# Reading a thioredoxin minibinder, side chain by side chain

The target is thioredoxin from Bacteroidota.

Target sequence: MKQKMSILFVVFLLFVSCTKTESTEQVAQKNDVAKVTVYYFHGKQRCPTCVSIQQVAQSAVDTYFANNEDVRFVEVDFSVKKNDALAEKYEVAFSSLIIATADAYSDITDQAFALATSNPEQLKTIINQEVTKYLNQ

Starting minibinder: SRIDEFFERFRREMREFVRRMPEISPKFRRKYEEEGLGEFFERAMRRLEKRYERLKNEKSDEELMDMFQLFAHHFIFAALN

Backbone model:
Amino acid sequence: MKQKMSILFVVFLLFVSCTKTESTEQVAQKNDVAKVTVYYFHGKQRCPTCVSIQQVAQSAVDTYFANNEDVRFVEVDFSVKKNDALAEKYEVAFSSLIIATADAYSDITDQAFALATSNPEQLKTIINQEVTKYLNQ
Amino acid sequence: SRIDEFFERFRREMREFVRRMPEISPKFRRKYEEEGLGEFFERAMRRLEKRYERLKNEKSDEELMDMFQLFAHHFIFAALN
Repeated sequence: MKQKMSILFVVFLLFVSCTKTESTEQVAQKNDVAKVTVYYFHGKQRCPTCVSIQQVAQSAVDTYFANNEDVRFVEVDFSVKKNDALAEKYEVAFSSLIIATADAYSDITDQAFALATSNPEQLKTIINQEVTKYLNQ
Repeated sequence: SRIDEFFERFRREMREFVRRMPEISPKFRRKYEEEGLGEFFERAMRRLEKRYERLKNEKSDEELMDMFQLFAHHFIFAALN
């Protein structure tokens, strides 16, 4: 329902946290070096959930894709100017978890925020599934 | 559409927040004046607008609302900390 958006409305938005099932977005693109890159984009200031997502995503890559040269994990600070082009490519408006190939990508940010602290093993499973999907293409 | 109207209001309220906060918070004022927080906000908002236009016919209203909430959460956290 509509309400006047003010400091109170903005604070209200901070308190709503939802568990999400799956929401995978795929957009064609090019230019990756490894076959599959797991990008974690973050800002200069990092909330505890943002730190947890990075830890879980790094762990998933290290656990499921150890020694696999076709998969890499890349951390990106999208608040710095040199990373603007990369952030624009994936339309990064906030901290985002992106799984990308030369031709496509999945944005699993919603699932990352829903699961990183509450069910990190499920987030790792989703990352494993998405990366494996792209590896088998 | 109703979600379009909500997004227009969301953008207006977020911009108003950015305009008012330097008057209220010395930490926000410093980030605004010295760290380019205003320019960062406008780049992030432009990207949110692009995402919205691409996704609004593919995502449920709930998913779109979650996206707005993520945007607000990240920016307000950065502004206040």

All structures and outcomes here are computed predictions, not measurements, and real binding may differ.

## 1. Positions 9, 55 and 77

Is a mutant with R to H at position 9, L to Q at 55 and F to M at 77 a poorer binder than the starting design? Yes, it is predicted to be poorer, so the start remains our baseline, the best design so far.

The binder's F77 lies against target loop residues Q45, R46 and C47, whereas methionine reaches only Q45. Binder R47 also loses a hydrogen bond to the backbone of target V92. The new Q55 bonds to target E25, and H9 makes no lasting contact. Reduced loop coverage may be the cost, though no substitution is tested alone.

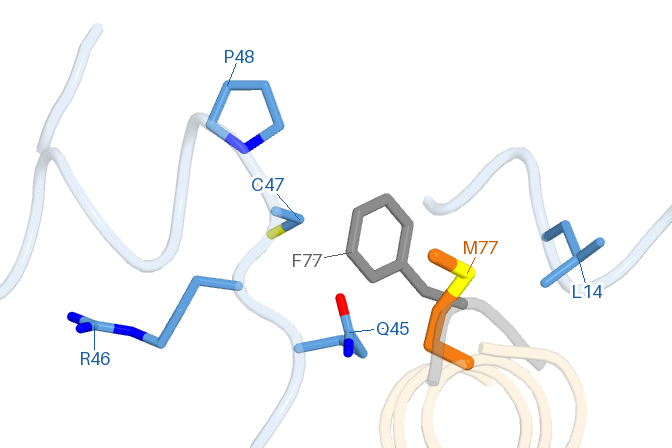
F to M at position 77, with the old side chain gray, the new one orange and target residues, including Q45, R46 and C47, blue. Throughout, dashed lines are the polar contacts of just the one model drawn; the text goes by what most predictions agree on, which may be fewer bonds.

## 2. Positions 17, 51 and 77

With F to M at position 17, R to K at 51 and F to Y at 77, does the binder hold on any differently? Yes, it is predicted to hold on better, and all three substitutions enter the baseline.

Binder K51 keeps the salt bridge to target D107 but drops arginine's contacts with E91 and F94. Tyrosine keeps a ring against target R46 and C47, while binder M17 has no stable partner. These sparser contacts don't explain the gain.

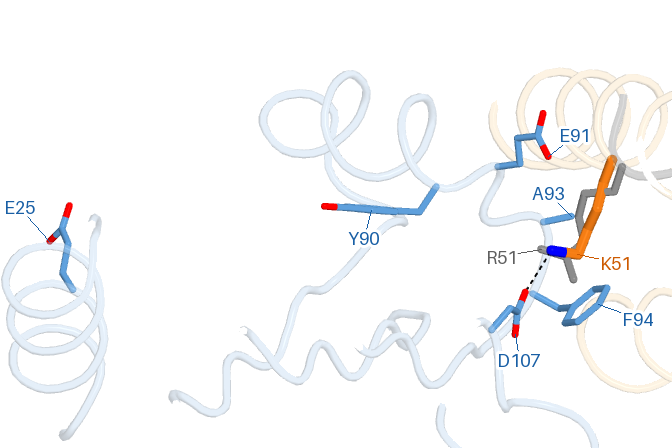
R to K at position 51, near target E91, F94 and D107.

## 3. Positions 40, 51 and 77

Does combining F to E at position 40, K to R at 51 and Y to F at 77 hurt binding? Yes, predicted binding suffers badly.

Two substitutions restore starting residues, with arginine pairing with target E25 and D107, and phenylalanine resting on target R46 and C47. Glutamate still meets target F78 and S79, but puts a charge beside an aromatic ring, plausibly a poor match. The blame could be shared.

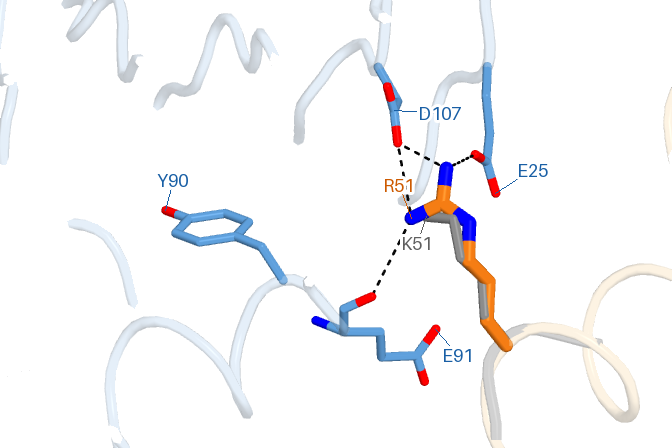
K to R at position 51, near target E25, E91 and D107.

## 4. Position 47

Does R to Y at position 47 make a poorer binder? Yes, a far poorer one in the prediction.

From the binder's third helix, R47 forms salt bridges with target D84 and E88 while lying along A87, E91, V92 and A93. Tyrosine retains some packing but neither bridge, which suggests that this acidic patch needs a positive charge.

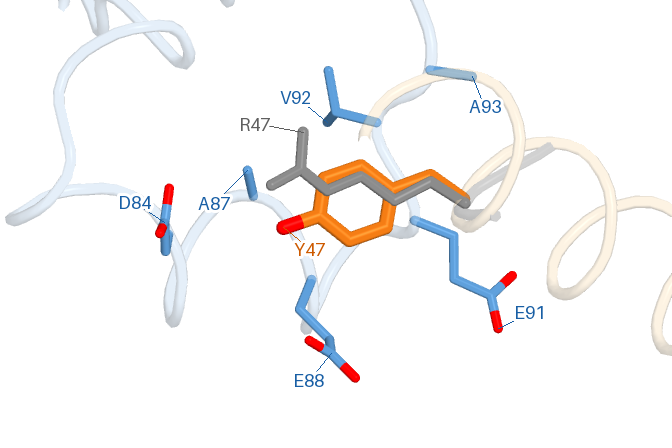
R to Y at position 47, beside target D84, E88, V92 and A93.

## 5. Position 47

If we swap R to Q at position 47, does the grip change? Yes, the modelled grip is much weaker.

Glutamine fits against target E88, E91, V92 and A93, but the salt bridges vanish and the binder shifts. A flexible polar residue does not replace arginine either, strengthening the case for charge.

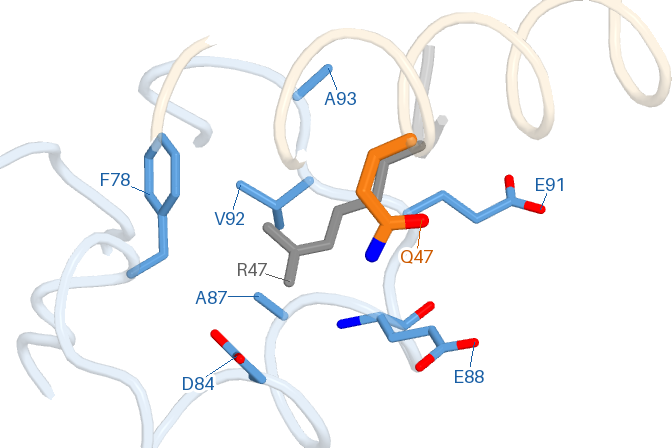
R to Q at position 47, among target D84, E88, E91 and V92.

## 6. Position 67

Does M to F at position 67 cost any binding? Yes, binding is expected to suffer.

Both side chains touch target F94, and the ring also reaches D110. Meanwhile, binder R43 gains packing against target D84 but loses its hydrogen bond to the S79 backbone. A rigid ring beside an acidic residue may fit less comfortably than pliable methionine.

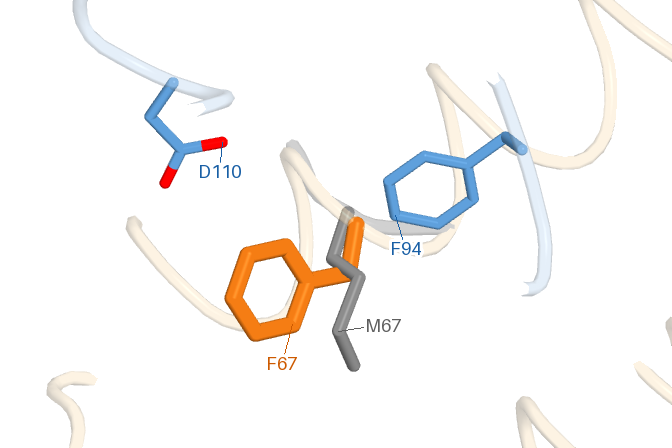
M to F at position 67, next to target F94 and D110.

## 7. Position 77

Is the mutant with Y to I at position 77 a poorer binder than the baseline? Yes, it is computed to be poorer.

Isoleucine leaves target R46 and C47 for C18 and Q45, and the binder moves. As with methionine earlier, a greasy side chain seems a poor stand-in for a flat ring on this loop.

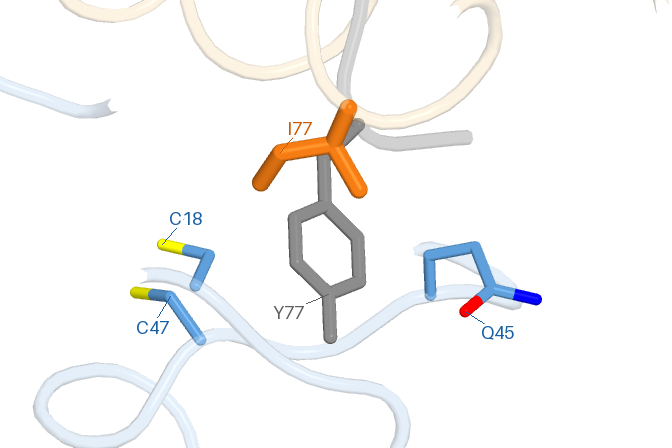
Y to I at position 77, with target C18, Q45 and C47.

## 8. Positions 40, 71 and 77

Do F to H at position 40, F to Y at 71 and Y to N at 77 alter the binder's hold? Yes, the predicted hold weakens sharply.

The binder docks differently. Its residue 40 leaves target F78 and S79, and its residue 71 leaves target A93 and F94. Asparagine hydrogen-bonds to target T49 instead of covering R46 and C47. Making three aromatic contacts more polar probably removes too much hydrophobic packing, though their separate effects are unknown.

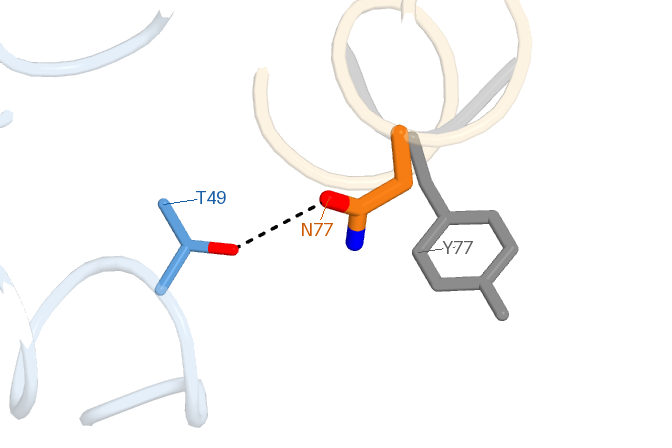
Y to N at position 77, beside target T49.

## 9. Positions 40, 50 and 77

Is binding harmed by F to E at position 40, K to E at 50 and Y to D at 77? Yes, severely, according to the prediction.

The binder shifts, losing its contact from position 40 to target F78 and S79 and its salt bridge from position 50 to target E88. Aspartate touches target C47 and bonds to T49, but gives up R46. The target's acidic patch may well repel the added glutamates.

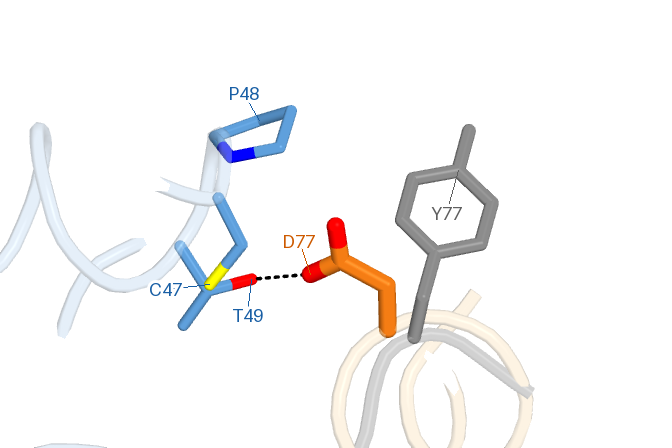
Y to D at position 77, near target C47, P48 and T49.

## 10. Positions 48, 70 and 74

Do L to Q at position 48, L to Y at 70 and H to A at 74 give a poorer binder? Yes, it is predicted to be far poorer.

In the baseline, binder L48 touches target A93, while binder L70 and H74 share target F94 and F113, with the histidine also reaching S95. The mutant cannot be placed reliably, so its contacts are unknown. Disturbing so much of one patch is a plausible cause.

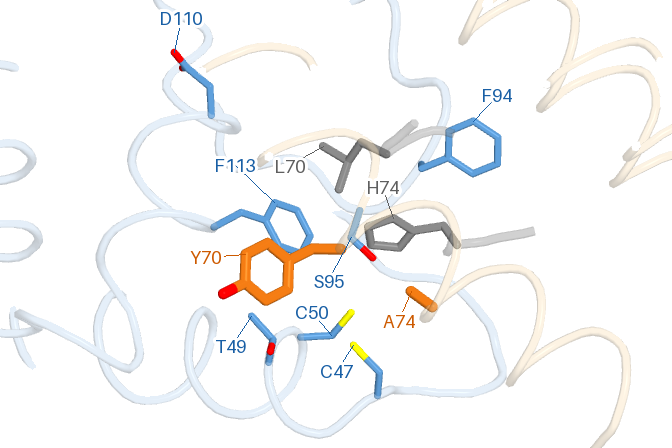
H to A at position 74 and L to Y at 70, around target F94, S95 and F113.

## 11. Position 44

If we swap A to L at position 44, does the binder hold on any differently? Yes, its modelled hold improves, and this mutant becomes the baseline.

Alanine touches only target A93, while leucine spans A93 and F78, probably filling spare hydrophobic space. Nearby, binder R47 gains a hydrogen bond to the backbone of target D84. These gains apparently outweigh binder L48 easing off target A93 and binder R43 losing its bond to target S79.

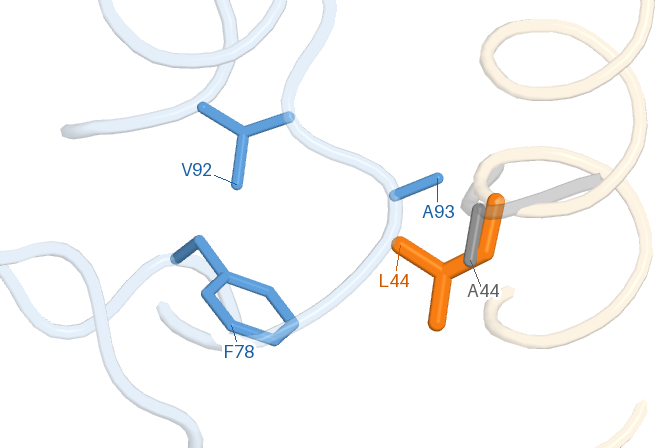
A to L at position 44, with target F78, V92 and A93.

## 12. Position 78

Does A to N at position 78 hurt binding? No, it is predicted to be essentially neutral, and the baseline keeps alanine.

Alanine only grazes target Q45. Asparagine rests against it and hydrogen-bonds to the target backbone at K44 and Q45, but binder H74 loses its bond to target S95. The changes may cancel, or the new bonds may merely replace bonds to water.

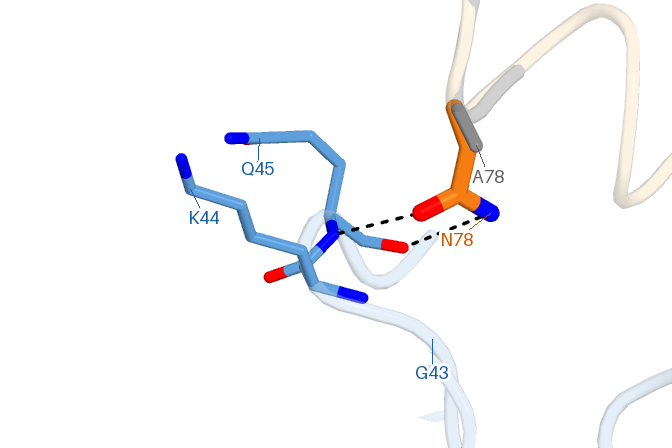
A to N at position 78, alongside target G43, K44 and Q45.

## 13. Position 71

Is the binder poorer with F to I at position 71? Yes, it is expected to be much poorer.

The binder's F71 sits on target A93 and F94. Isoleucine finds no lasting contact, and the binder settles into another arrangement. Since both residues are hydrophobic, the ring's reach and shape probably matter.

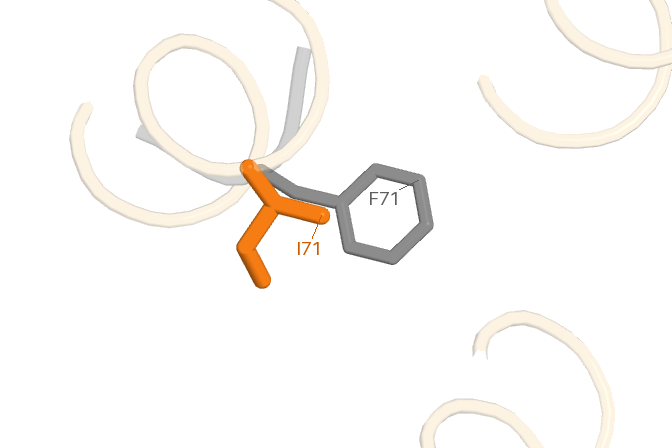
F to I at position 71, with no target residue near enough to draw.

## 14. Position 48

Does L to F at position 48 change the grip? Yes, the predicted grip loosens.

In this baseline, leucine just brushes target A93 and F94. Phenylalanine presses against both, but the binder shifts. The extra bulk may nudge neighboring side chains out of their best fit.

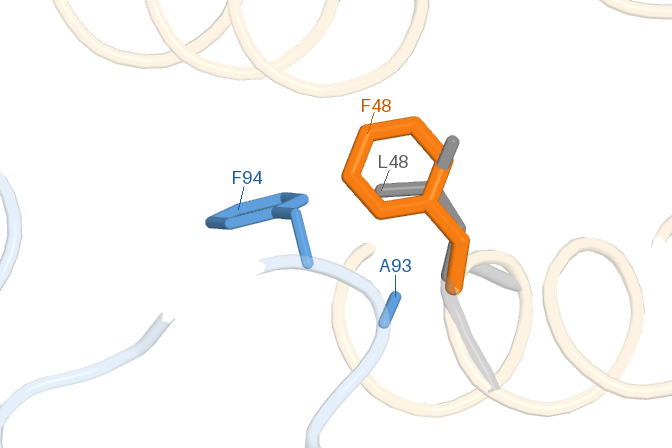
L to F at position 48, facing target A93 and F94.

## 15. Position 40

Would F to K at position 40 harm binding? Yes, computed binding drops.

Lysine gives up the ring's contacts with target F78 and S79 and finds no stable replacement. Here position 40 changes alone, supporting what the glutamate and histidine mutants only suggest: this spot prefers a nonpolar side chain.

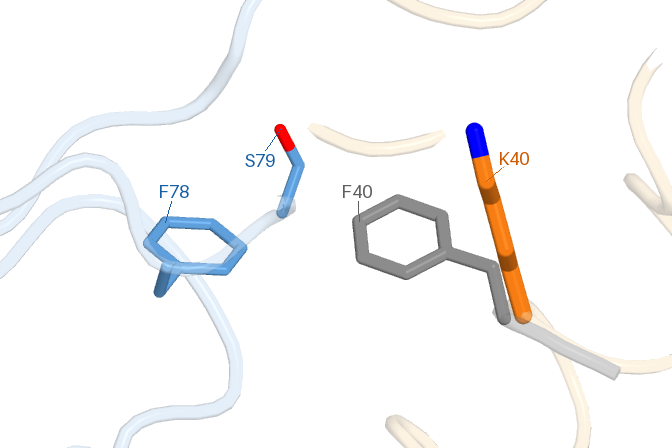
F to K at position 40, near target F78 and S79.

## 16. Position 74

Is the mutant with H to D at position 74 a poorer binder? No, it is predicted to be better, and it becomes the baseline.

Histidine touches target F94, S95 and F113 and hydrogen-bonds to S95. Aspartate lets go of F113, keeps the rest and adds a bond to the S95 backbone. A carboxylate is a good acceptor for a backbone NH, which may explain the gain. Binder K51 also picks up target F94, and binder H73 meets target C47.

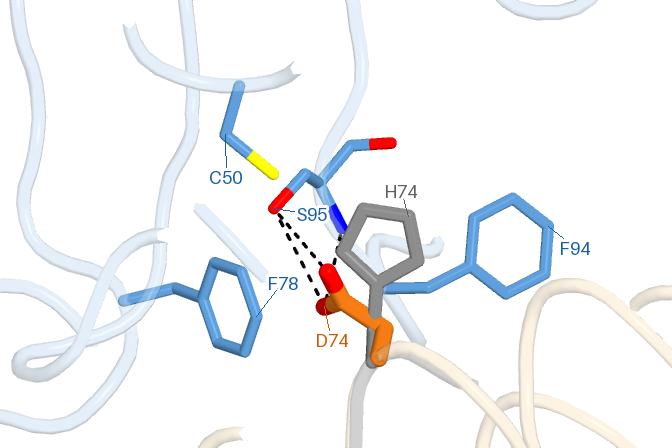
H to D at position 74, among target C50, F78, F94 and S95.

## 17. Positions 40, 70 and 78

With F to L at position 40, L to R at 70 and A to N at 78, does the binder hold on any differently? Not really: the predicted hold is about the same, and the baseline stands.

Binder L40 keeps target S79 but loses F78. Arginine covers target F94 and F113 as leucine does, perhaps using its hydrocarbon stem, and asparagine bonds to the backbone of target Q45. The binder shifts, and the even result could conceal offsetting effects.

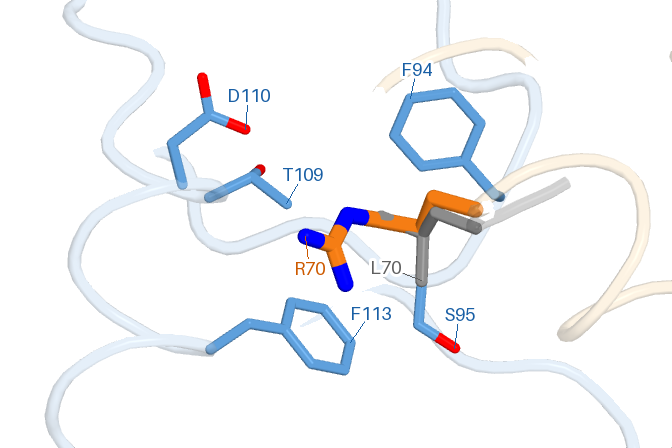
L to R at position 70, near target F94, D110 and F113.

## What this target wants

The best design is the mutant from step 16, predicted to bind far better than the start, with a confidently modelled interface. It carries F to M at position 17, A to L at 44, R to K at 51, H to D at 74 and F to Y at 77.

Final sequence: SRIDEFFERFRREMREMVRRMPEISPKFRRKYEEEGLGEFFERLMRRLEKKYERLKNEKSDEELMDMFQLFAHDFIYAALN

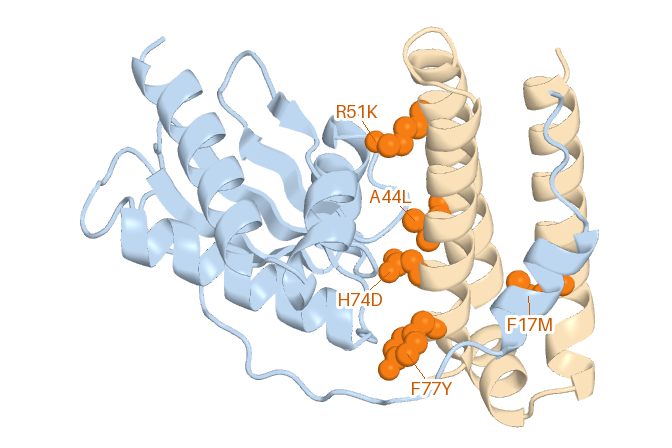
The whole final complex, with the target pale blue, the binder pale orange and side chains that differ from the start as orange spheres.

The predictions favor hydrophobic packing from the binder's third and fourth helices around target F78, A93 and F94. On the binder, that means a nonpolar residue at 40, leucine at 44 and 48, methionine at 67 and phenylalanine at 71. Position 70 covers target F94 and F113 with leucine or, in one combination, arginine.

Around that core, they favor arginine at binder position 47 for target D84 and E88, aspartate at 74 for target S95, and an aromatic ring at 77 for the target's Q45 to C47 loop. Binder R43, K50, K51 and R54 add salt bridges to target D84, E88, D107 and E91, respectively.

They disfavor removing the charge at binder position 47, adding one at 40, giving up the rings at 71 and 77, and putting phenylalanine at 48 or 67, where extra contact comes with weaker predicted binding.